The target is single-stranded DNA-binding protein from Bifidobacterium pseudocatenulatum: MRIEASGYAGGPAEHDGGKPTLSIGVNQGYWSKTENKWVDQGTVWLRITPRTPKAQKELDYARRGSIVHVTGELTIRTYERRDGGKGVSYDVYADSVSYGHAQTNEPTMKGSSSC

The starting antibody Fv, numbered sequentially along its heavy (H:) and light (L:) chains, with target residues left unprefixed: VH: EVKLHQSGAELVNPGASVKISCKAPGYSLTNALIEWVKQRPGHGLEWIGEINPSRGTTNYNEKFKDKATFTADTSSNTAYMQLSSLTSDDSAVYYCAKNPFRYWGQGTTVTVSS VL: DIELTQSPSSMYASLGERVTITCKASQDIYDVLNWFQQKPGKSPKTLIYHADDLADGVPSRFSGSGSGQDYSLIISSLEFEDMGIYYCLQQDKLPLTFGGGTKLELK

This is the structural model for those sequences.
């Protein structure tokens, strides 16, 4: 399953087993027309593993507070927890990792030079 | 080419505070950590710290934690660094940059009068 | 804190010479090392990203190498516009730390 997501890192990438892995939190929510406000629905944690050299290089720069944008292949795995409940893991094999995503025509563009 | 624009040079008295601004005209600051760097002649480059502009999360170099305070105003797309209790050791050029340092501001010279 | 030791602190070199500047880290930094060039009166400019990845618009005479604790910036054939101060930066662990710089002068 292809995925594109943006989230924030809680910390740096881990080098367990030689390749870096990173957990990013993706905030879930929607705008309620009835309440005219944002309704927070929690955070989904993605485990990012790079599968291209470029993604690996970019992933190594992540740290607490980093804003991370990823594209890649999502694998969703269910597993049985020791208490008998069900767990879910979200594993992304990343083709690209970047810091920030393209953002133009912000309200603060007024009076700025081109570039 | 994306460039960061910093506020102009400051001449200030010892013991005062100064607030340096950093913005990216035409681009959002909320898509990366904003880095702050000090440069004095003969002392090279020193990392002061960084801020996540949208969440307010900060990472300070311990050396500067009692000197520098980072804030951001997403509505004006501007990051700020305030330097407090200024001394002559604070006279330097201060840079902002977007993580991982692909885009730098032009620098802000702070001169603390003796 | 991770210390970066650059060598030499300054040097003279002739046009067309091969120049090597080194950066030694006090511990493994997993290639999370950038190289910068700073010309007089200008802000730093990124040359090399992640030890050996050339930044866009940087001439191919620049290259980076190394791993673990030992890294190098190489200029294969020195040009007049390459004069300035060169810095390494590690971004593996906080606080981020710069090397002390290498001043490169022609002749």
């Amino acid at each position: 399953m292809r995925i594109e997501a943006s989230g924030y890192a809680g910390g740096p990438a881990e080098h367990d087993g030689g390749k870096p892995t990173l957990s990013i939190g993706v905030n879930q929510g929607y705008w309620s027309k009835t309440e005219n406000k944002w309704v927070d629905q929690g955070t989904v944690w993605l485990r990012i593993t790079p599968r291209t050299p470029k993604a690996q290089k970019e992933l190594d720069y992540a740290r607490r507070g980093s804003i991370v944008h990823v594209t890649g292949e999502l694998t969703i795995r269910t597993y049985e927890r020791r208490d008998g409940g069900k767990g879910v893991s979200y594993d992304v094999y990343a083709d690209s990792v970047s810091y920030g995503h393209a953002q133009t025509n912000e309200p603060t563009m007024k009076g700025s030079s081109s570039c | 080419e994306v460039k960061l624009h910093q506020s102009g040079a400051e001449l200030v008295n010892p013991g005062a505070s100064v607030k340096i601004s950093c913005k990216a005209p035409g681009y959002s600051l909320t898509n990366a950590l904003i880095e702050w760097v000090k440069q004095r002649p003969g002392h090279g480059l020193e990392w002061i710290g960084e801020i996540n502009p949208s969440r307010g999360t900060t990472n300070y170099n311990e050396k500067f934690k009692d000197k520098a305070t980072f804030t951001a105003d997403t509505s004006s797309n501007t990051a700020y660094m305030q330097l407090s209790s200024l001394t002559s050791d604070d006279s330097a050029v201060y840079y902002c940059a977007k993580n991982p340092f692909r885009y730098w501001g032009q620098g802000t010279t702070v001169t603390v009068s003796s | 804190d991770i210390e970066l030791t650059q060598s030499p602190s300054s040097m003279y070199a002739s046009l067309g010479e091969r120049v090597t500047i080194t950066c030694k880290a006090s511990q493994d930094i997993y290639d999370v090392l950038n190289w910068f060039q700073q010309k007089p009166g200008k802000s730093p400019k990124t040359l090399i990203y992640h030890a050996d990845d050339l930044a866009d618009g940087v001439p191919s005479r620049f290259s980076g190498s190394g791993s673990g604790q030992d890294y190098s910036l190489i200029i294969s054939s020195l040009e007049f516009e390459d004069m300035g101060i060169y810095y390494c930066l590690q971004q593996d662990k906080l606080p981020l730390t710069f090397g002390g710089g290498t001043k490169l002068e022609l002749k």

All structures and outcomes here come from computation, not from experiment.

## Step 1

Problem: H:Pro100 rests against Tyr61, and H:Arg102 forms a salt bridge with Glu58. What do H:Pro100Phe and H:Arg102Tyr do?

Solution: Computed binding goes down sharply, and the starting design remains the current lead. No reliable pose emerges. Phenylalanine may crowd Tyr61 or reshape the loop, but neither replacement is tested alone.

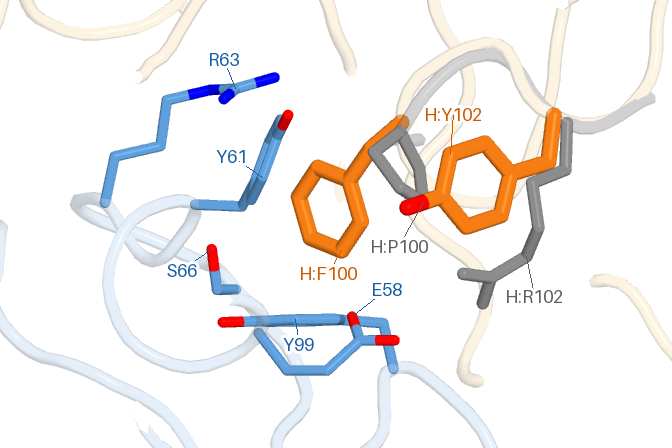
H:Pro100Phe and H:Arg102Tyr are overlaid on the earlier pose near Glu58 and Tyr61, with old side chains gray, new ones orange and target residues blue. Dashes in these pictures mark polar contacts in a single prediction; the description keeps to bonds found in a majority of the models.

## Step 2

Problem: H:Glu35 pairs with Arg63, and H:Arg102 with Glu58. How do H:Glu35Arg and H:Arg102Gly fare?

Solution: The variant ranks far lower and is dropped. Its placement is uncertain, but removing two salt bridges and facing Arg63 with another positive charge is probably costly.

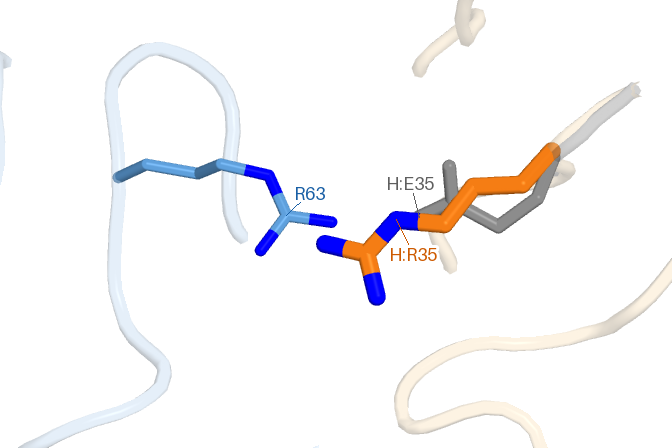
H:Glu35Arg is overlaid on the earlier pose beside Arg63.

## Step 3

Problem: H:Asn31 hydrogen-bonds to the backbones of Gly100 and His101, while L:Ala55 has no consistent partner. What follows from H:Asn31Glu and L:Ala55Ile?

Solution: The pair is predicted to stabilize the complex, and this variant becomes the current lead. H:Glu31 keeps the backbone bond to Gly100 and lies against His101, while a shifted pose separates H:Pro100 from Tyr61. The longer side chain may suit the histidine ring, though L:Ile55 could help indirectly.

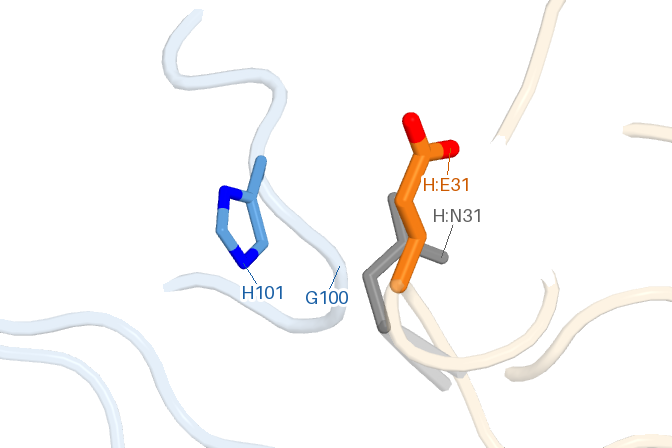
H:Asn31Glu appears near Gly100 and His101, with the old binder overlaid on the new pose.

## Step 4

Problem: H:Ala32 grazes Ile67 and Gly100, and L:Asp53 forms a salt bridge with Lys57. What happens with H:Ala32Pro and L:Asp53Trp?

Solution: They are predicted to destabilize the complex greatly and are discarded. The antibody sits differently, with H:Pro32 on Trp45 and L:Trp53 on Gly7, Tyr8 and Ile67. A lost charge pair and a constrained loop may both disfavor the original arrangement.

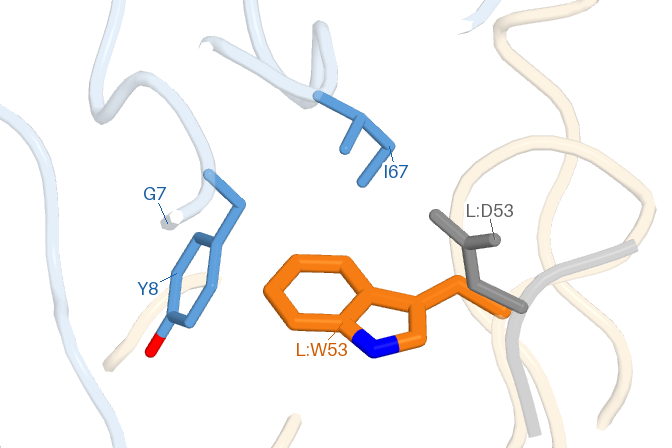
L:Asp53Trp appears near Gly7, Tyr8 and Ile67, with the old binder overlaid on the new pose.

## Step 5

Problem: H:Glu31 contacts Gly100 and His101, and L:Val32 sits against Asp60 and Tyr61. How do H:Glu31Asp and L:Val32Leu compare?

Solution: The design ranks far lower, so neither is kept. No dependable pose is available to explain this, though leucine may be too large beside Tyr61.

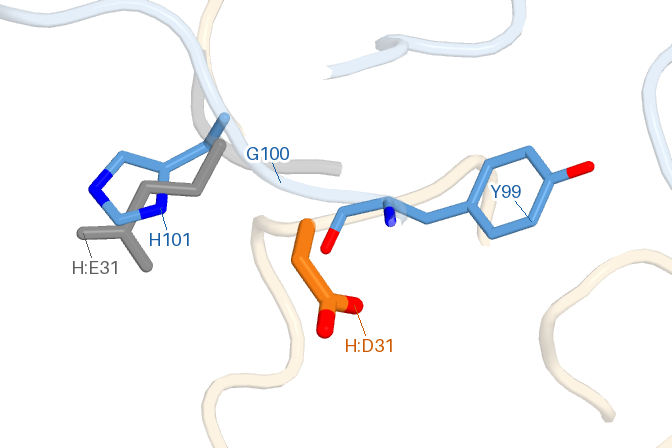
H:Glu31Asp is shown with Tyr99, Gly100 and His101.

## Step 6

Problem: H:Tyr27 makes no lasting target contact, while H:Leu33 covers Gly65 and Ser66. What do H:Tyr27Ile and H:Leu33Lys do?

Solution: Computed binding goes down steeply, and the current lead stays. The pose is unresolved. Lysine may bury an unpaired charge, or losing the tyrosine may disturb CDR-H1.

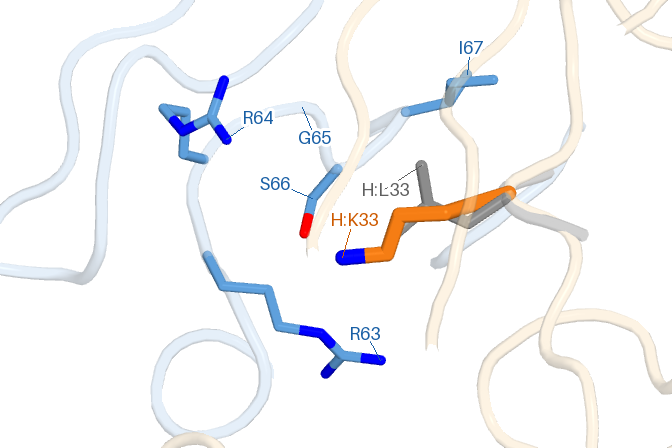
H:Leu33Lys is overlaid on the earlier pose beside Arg63 through Ile67.

## Step 7

Problem: In the current lead, neither H:Arg102 nor L:Asp56 consistently touches the target. What comes of H:Arg102Asp and L:Asp56Glu?

Solution: The variant ranks about the same and is not adopted. Neither new residue finds a partner. A shifted pose brings H:Pro100 onto Tyr61 but parts L:Tyr49 from Glu58, among other exchanges that may cancel out.

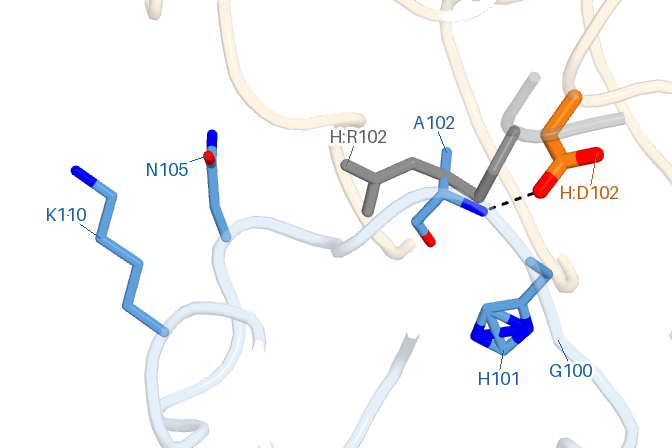
H:Arg102Asp is shown with Ala102, Asn105 and Lys110.

## Step 8

Problem: H:Thr30 brushes Ile67, and H:Asn59 hydrogen-bonds to both the backbone and side chain of Arg64. How do H:Thr30Val and H:Asn59Val fare?

Solution: Computed binding goes down, and both are dropped. In a shifted pose, H:Val30 still brushes Ile67, but H:Val59 loses Arg64. The likely cost is that valine's side chain cannot form hydrogen bonds.

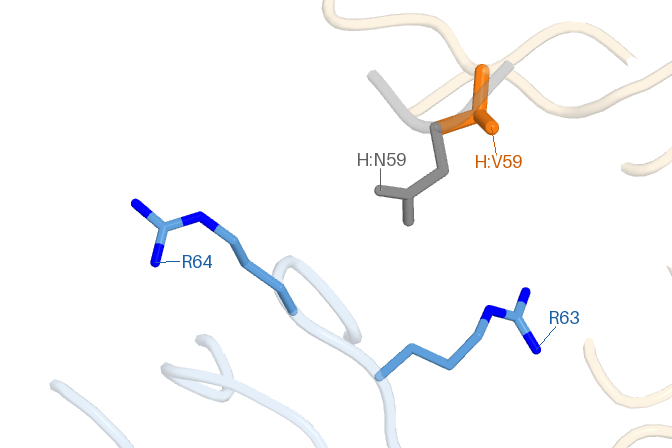
H:Asn59Val is shown with Arg63 and Arg64.

## Step 9

Problem: H:Arg102 lacks a regular partner, and L:Tyr30 just reaches Asp60. What follows from H:Arg102Tyr and L:Tyr30His?

Solution: The design ranks higher and becomes the current lead. H:Tyr102 grazes Thr104 and Asn105, L:His30 grazes Asp60, and H:Glu31 loses its backbone bond to Gly100. These contacts do not explain the gain. Since H:Tyr102 is tolerated here, H:Pro100Phe is the likelier cause of the loss in step 1.

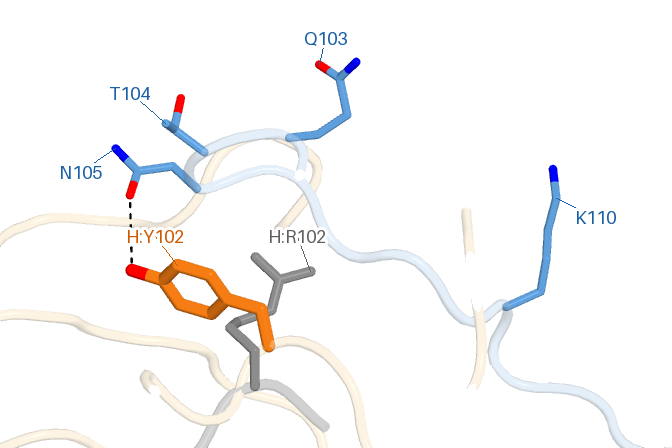
H:Arg102Tyr is shown with Gln103, Thr104 and Asn105.

## Step 10

Problem: H:Tyr102 skims Thr104 and Asn105. Framework residue L:Tyr49 lies against Glu58 and Tyr61, hydrogen-bonding to the former. What do H:Tyr102Lys and L:Tyr49Met do?

Solution: They are predicted to destabilize the complex severely and are rejected. H:Lys102 finds no partner, L:Met49 retains only Tyr61, and the pose shifts, costing CDR-H2 contacts with Arg64. Methionine's lack of a hydroxyl for Glu58 probably contributes.

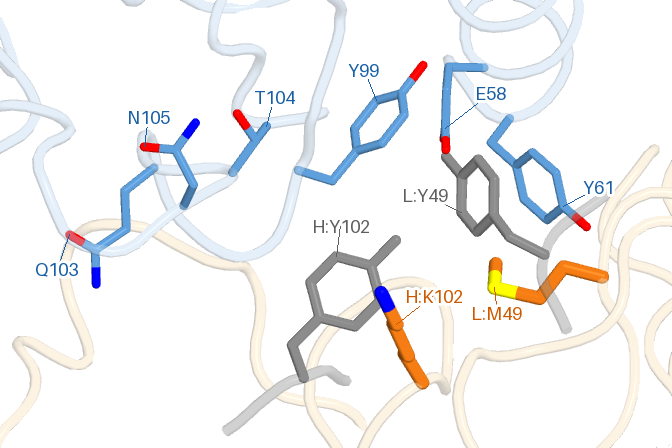
L:Tyr49Met and H:Tyr102Lys are shown with Glu58, Tyr61, Thr104 and Asn105.

## Step 11

Problem: H:Asn99 lightly touches Arg63 and Tyr99, while L:Leu96 presses against Arg63. What happens with H:Asn99Leu and L:Leu96Ile?

Solution: The variant ranks far lower, leaving the current lead in place. Both new residues only graze Arg63, and contacts with Arg64 and Ile67 are lost as the pose moves. Altered branching or lost polarity may spoil the fit around Arg63.

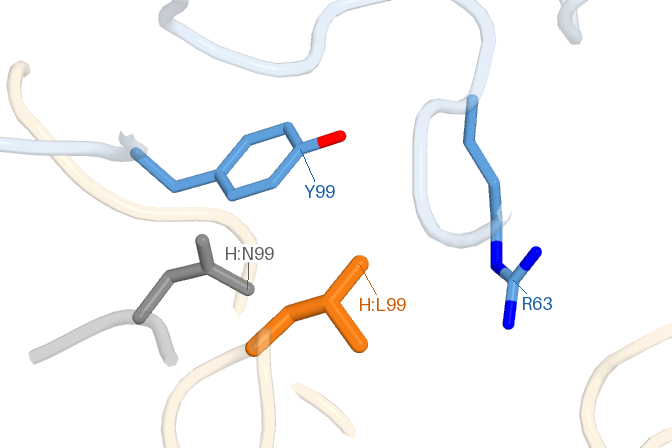
H:Asn99Leu is shown with Arg63 and Tyr99.

## Step 12

Problem: H:Glu50 and L:Leu94 both flank Arg63, the glutamate forming a salt bridge. How do H:Glu50Val and L:Leu94Ser fare?

Solution: Computed binding goes down sharply, and neither is kept. In a shifted pose, H:Val50 scarcely reaches Arg63 and L:Ser94 has no consistent contact. Arg63 probably suffers from losing both a countercharge and nonpolar cover.

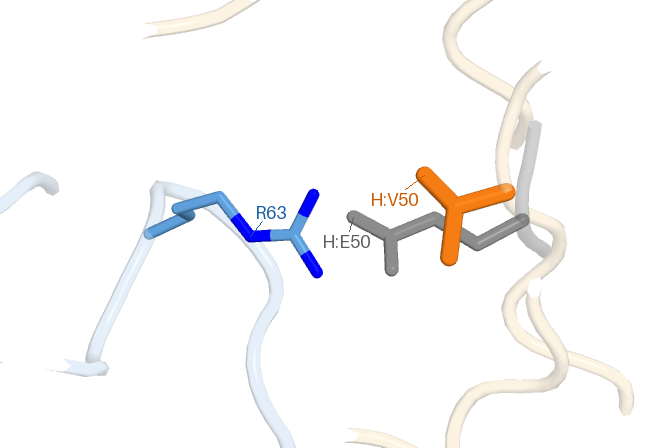
H:Glu50Val is shown with Arg63.

## Step 13

Problem: H:Glu31 rests on His101, and H:Tyr103 on Ala102. What comes of H:Glu31Asp and H:Tyr103Arg?

Solution: Computed binding is essentially unchanged, so the current lead stays. H:Asp31 gains backbone-mediated hydrogen bonds with His69, Gly100 and His101, and H:Arg103 pairs with Glu106. The cost of shedding water may offset these bonds. Aspartate's tolerance here points toward L:Val32Leu as the trouble in step 5.

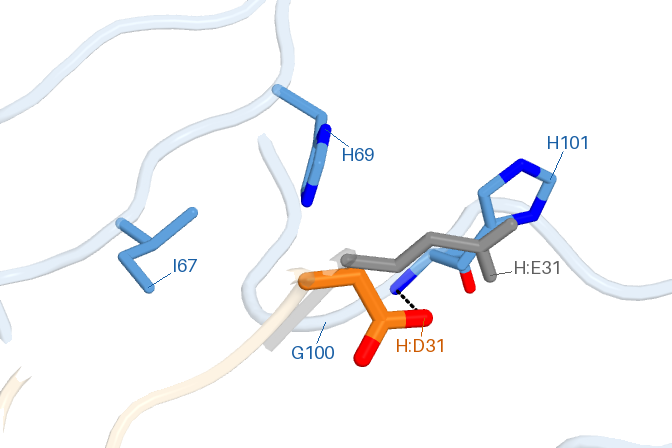
H:Glu31Asp is shown with His69, Gly100 and His101.

## Step 14

Problem: H:Arg55 lies against Tyr8, and H:Tyr103 against Ala102. What do H:Arg55Lys and H:Tyr103His do?

Solution: The variant ranks about level and is not adopted. H:Lys55 still meets Tyr8, while H:His103 loses Ala102. Either long, positive side chain seems to suit Tyr8, and the Ala102 contact looks dispensable.

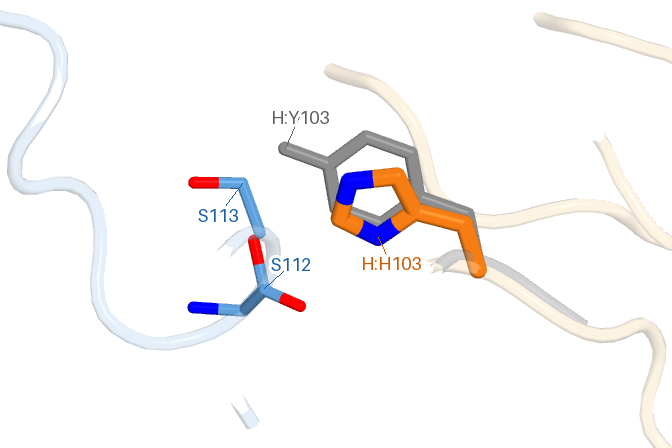
H:Tyr103His appears near Ser112 and Ser113, with the old binder overlaid on the new pose.

## Step 15

Problem: H:Asn99 brushes Arg63 and Tyr99, and H:Tyr102 brushes Thr104 and Asn105. What follows from H:Asn99Arg and H:Tyr102Arg?

Solution: The pair is predicted to destabilize the complex greatly and is discarded. H:Arg99 bonds to the Tyr61 backbone but presses on Arg63, while H:Arg102 pairs with Glu58 but approaches Lys54. The pose shifts, breaking the salt bridge between H:Glu35 and Arg63. Repulsion between positive charges probably outweighs the new bonds.

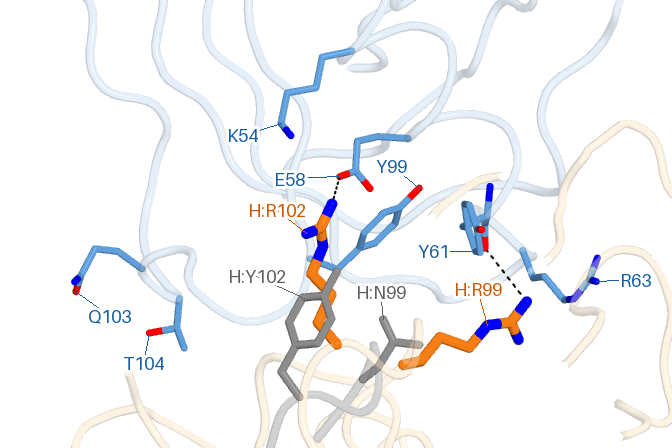
H:Asn99Arg and H:Tyr102Arg are shown with Lys54, Glu58, Tyr61 and Arg63.

## Step 16

Problem: L:Asn34 hydrogen-bonds to Tyr61, and L:Tyr49 contacts Glu58 and Tyr61. How do L:Asn34Asp and L:Tyr49Met fare?

Solution: The design ranks lower and is dropped. L:Asp34 preserves the Tyr61 contacts, while L:Met49 touches Tyr61 and Met109 but loses Glu58. As in step 10, the missing hydroxyl is a plausible cause, though the added charge may also matter.

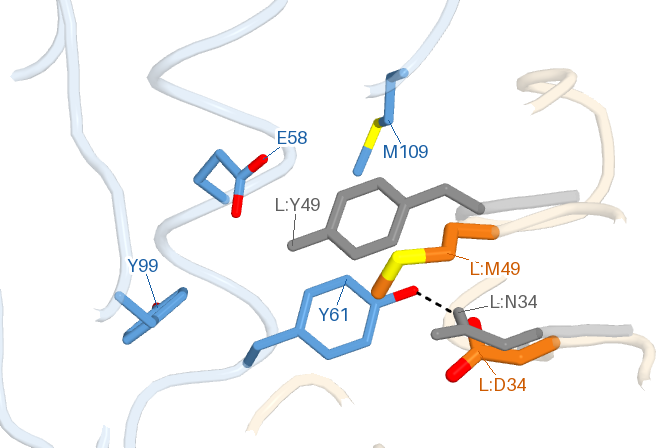
L:Asn34Asp and L:Tyr49Met are shown with Glu58, Tyr61 and Met109.

## What the target wants

The best design carries H:Asn31Glu, H:Arg102Tyr, L:Tyr30His and L:Ala55Ile, and ranks far higher than the start, with a confidently predicted interface: VH: EVKLHQSGAELVNPGASVKISCKAPGYSLTEALIEWVKQRPGHGLEWIGEINPSRGTTNYNEKFKDKATFTADTSSNTAYMQLSSLTSDDSAVYYCAKNPFYYWGQGTTVTVSS VL: DIELTQSPSSMYASLGERVTITCKASQDIHDVLNWFQQKPGKSPKTLIYHADDLIDGVPSRFSGSGSGQDYSLIISSLEFEDMGIYYCLQQDKLPLTFGGGTKLELK

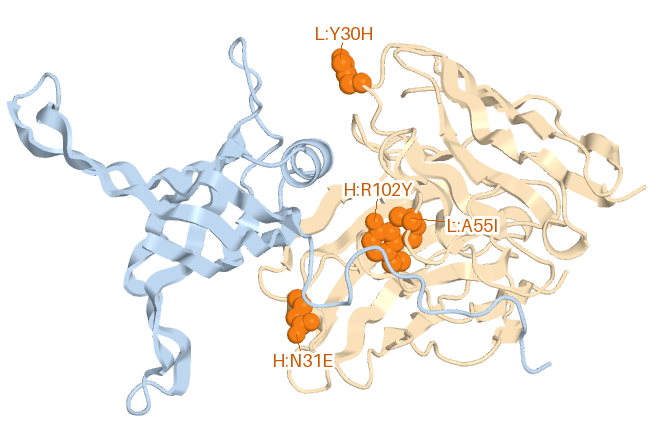
The final complex shows the target in pale blue, the binder in pale orange and the replaced side chains as orange spheres.

The predictions favor surrounding Arg63 with acidic H:Glu35 and H:Glu50 and nonpolar L:Leu94 and L:Leu96. Nearby, they favor hydrogen bonding from H:Asn59 to Arg64 and nonpolar H:Leu33 over Gly65 and Ser66. On the target's helix, they favor compact L:Val32, polar L:Asn34 and aromatic L:Tyr49 and L:His50 around Tyr61, a hydroxyl for Glu58, and acidic L:Asp52 and L:Asp53 for Lys57.

Because replacements come in pairs, these individual preferences are inferences. The predicted gains arise at the rim, where H:31, H:55, H:102 and H:103 accept some variety. The predictions disfavor positive charge near Arg63, removal of its partners, and extra bulk beside Tyr61.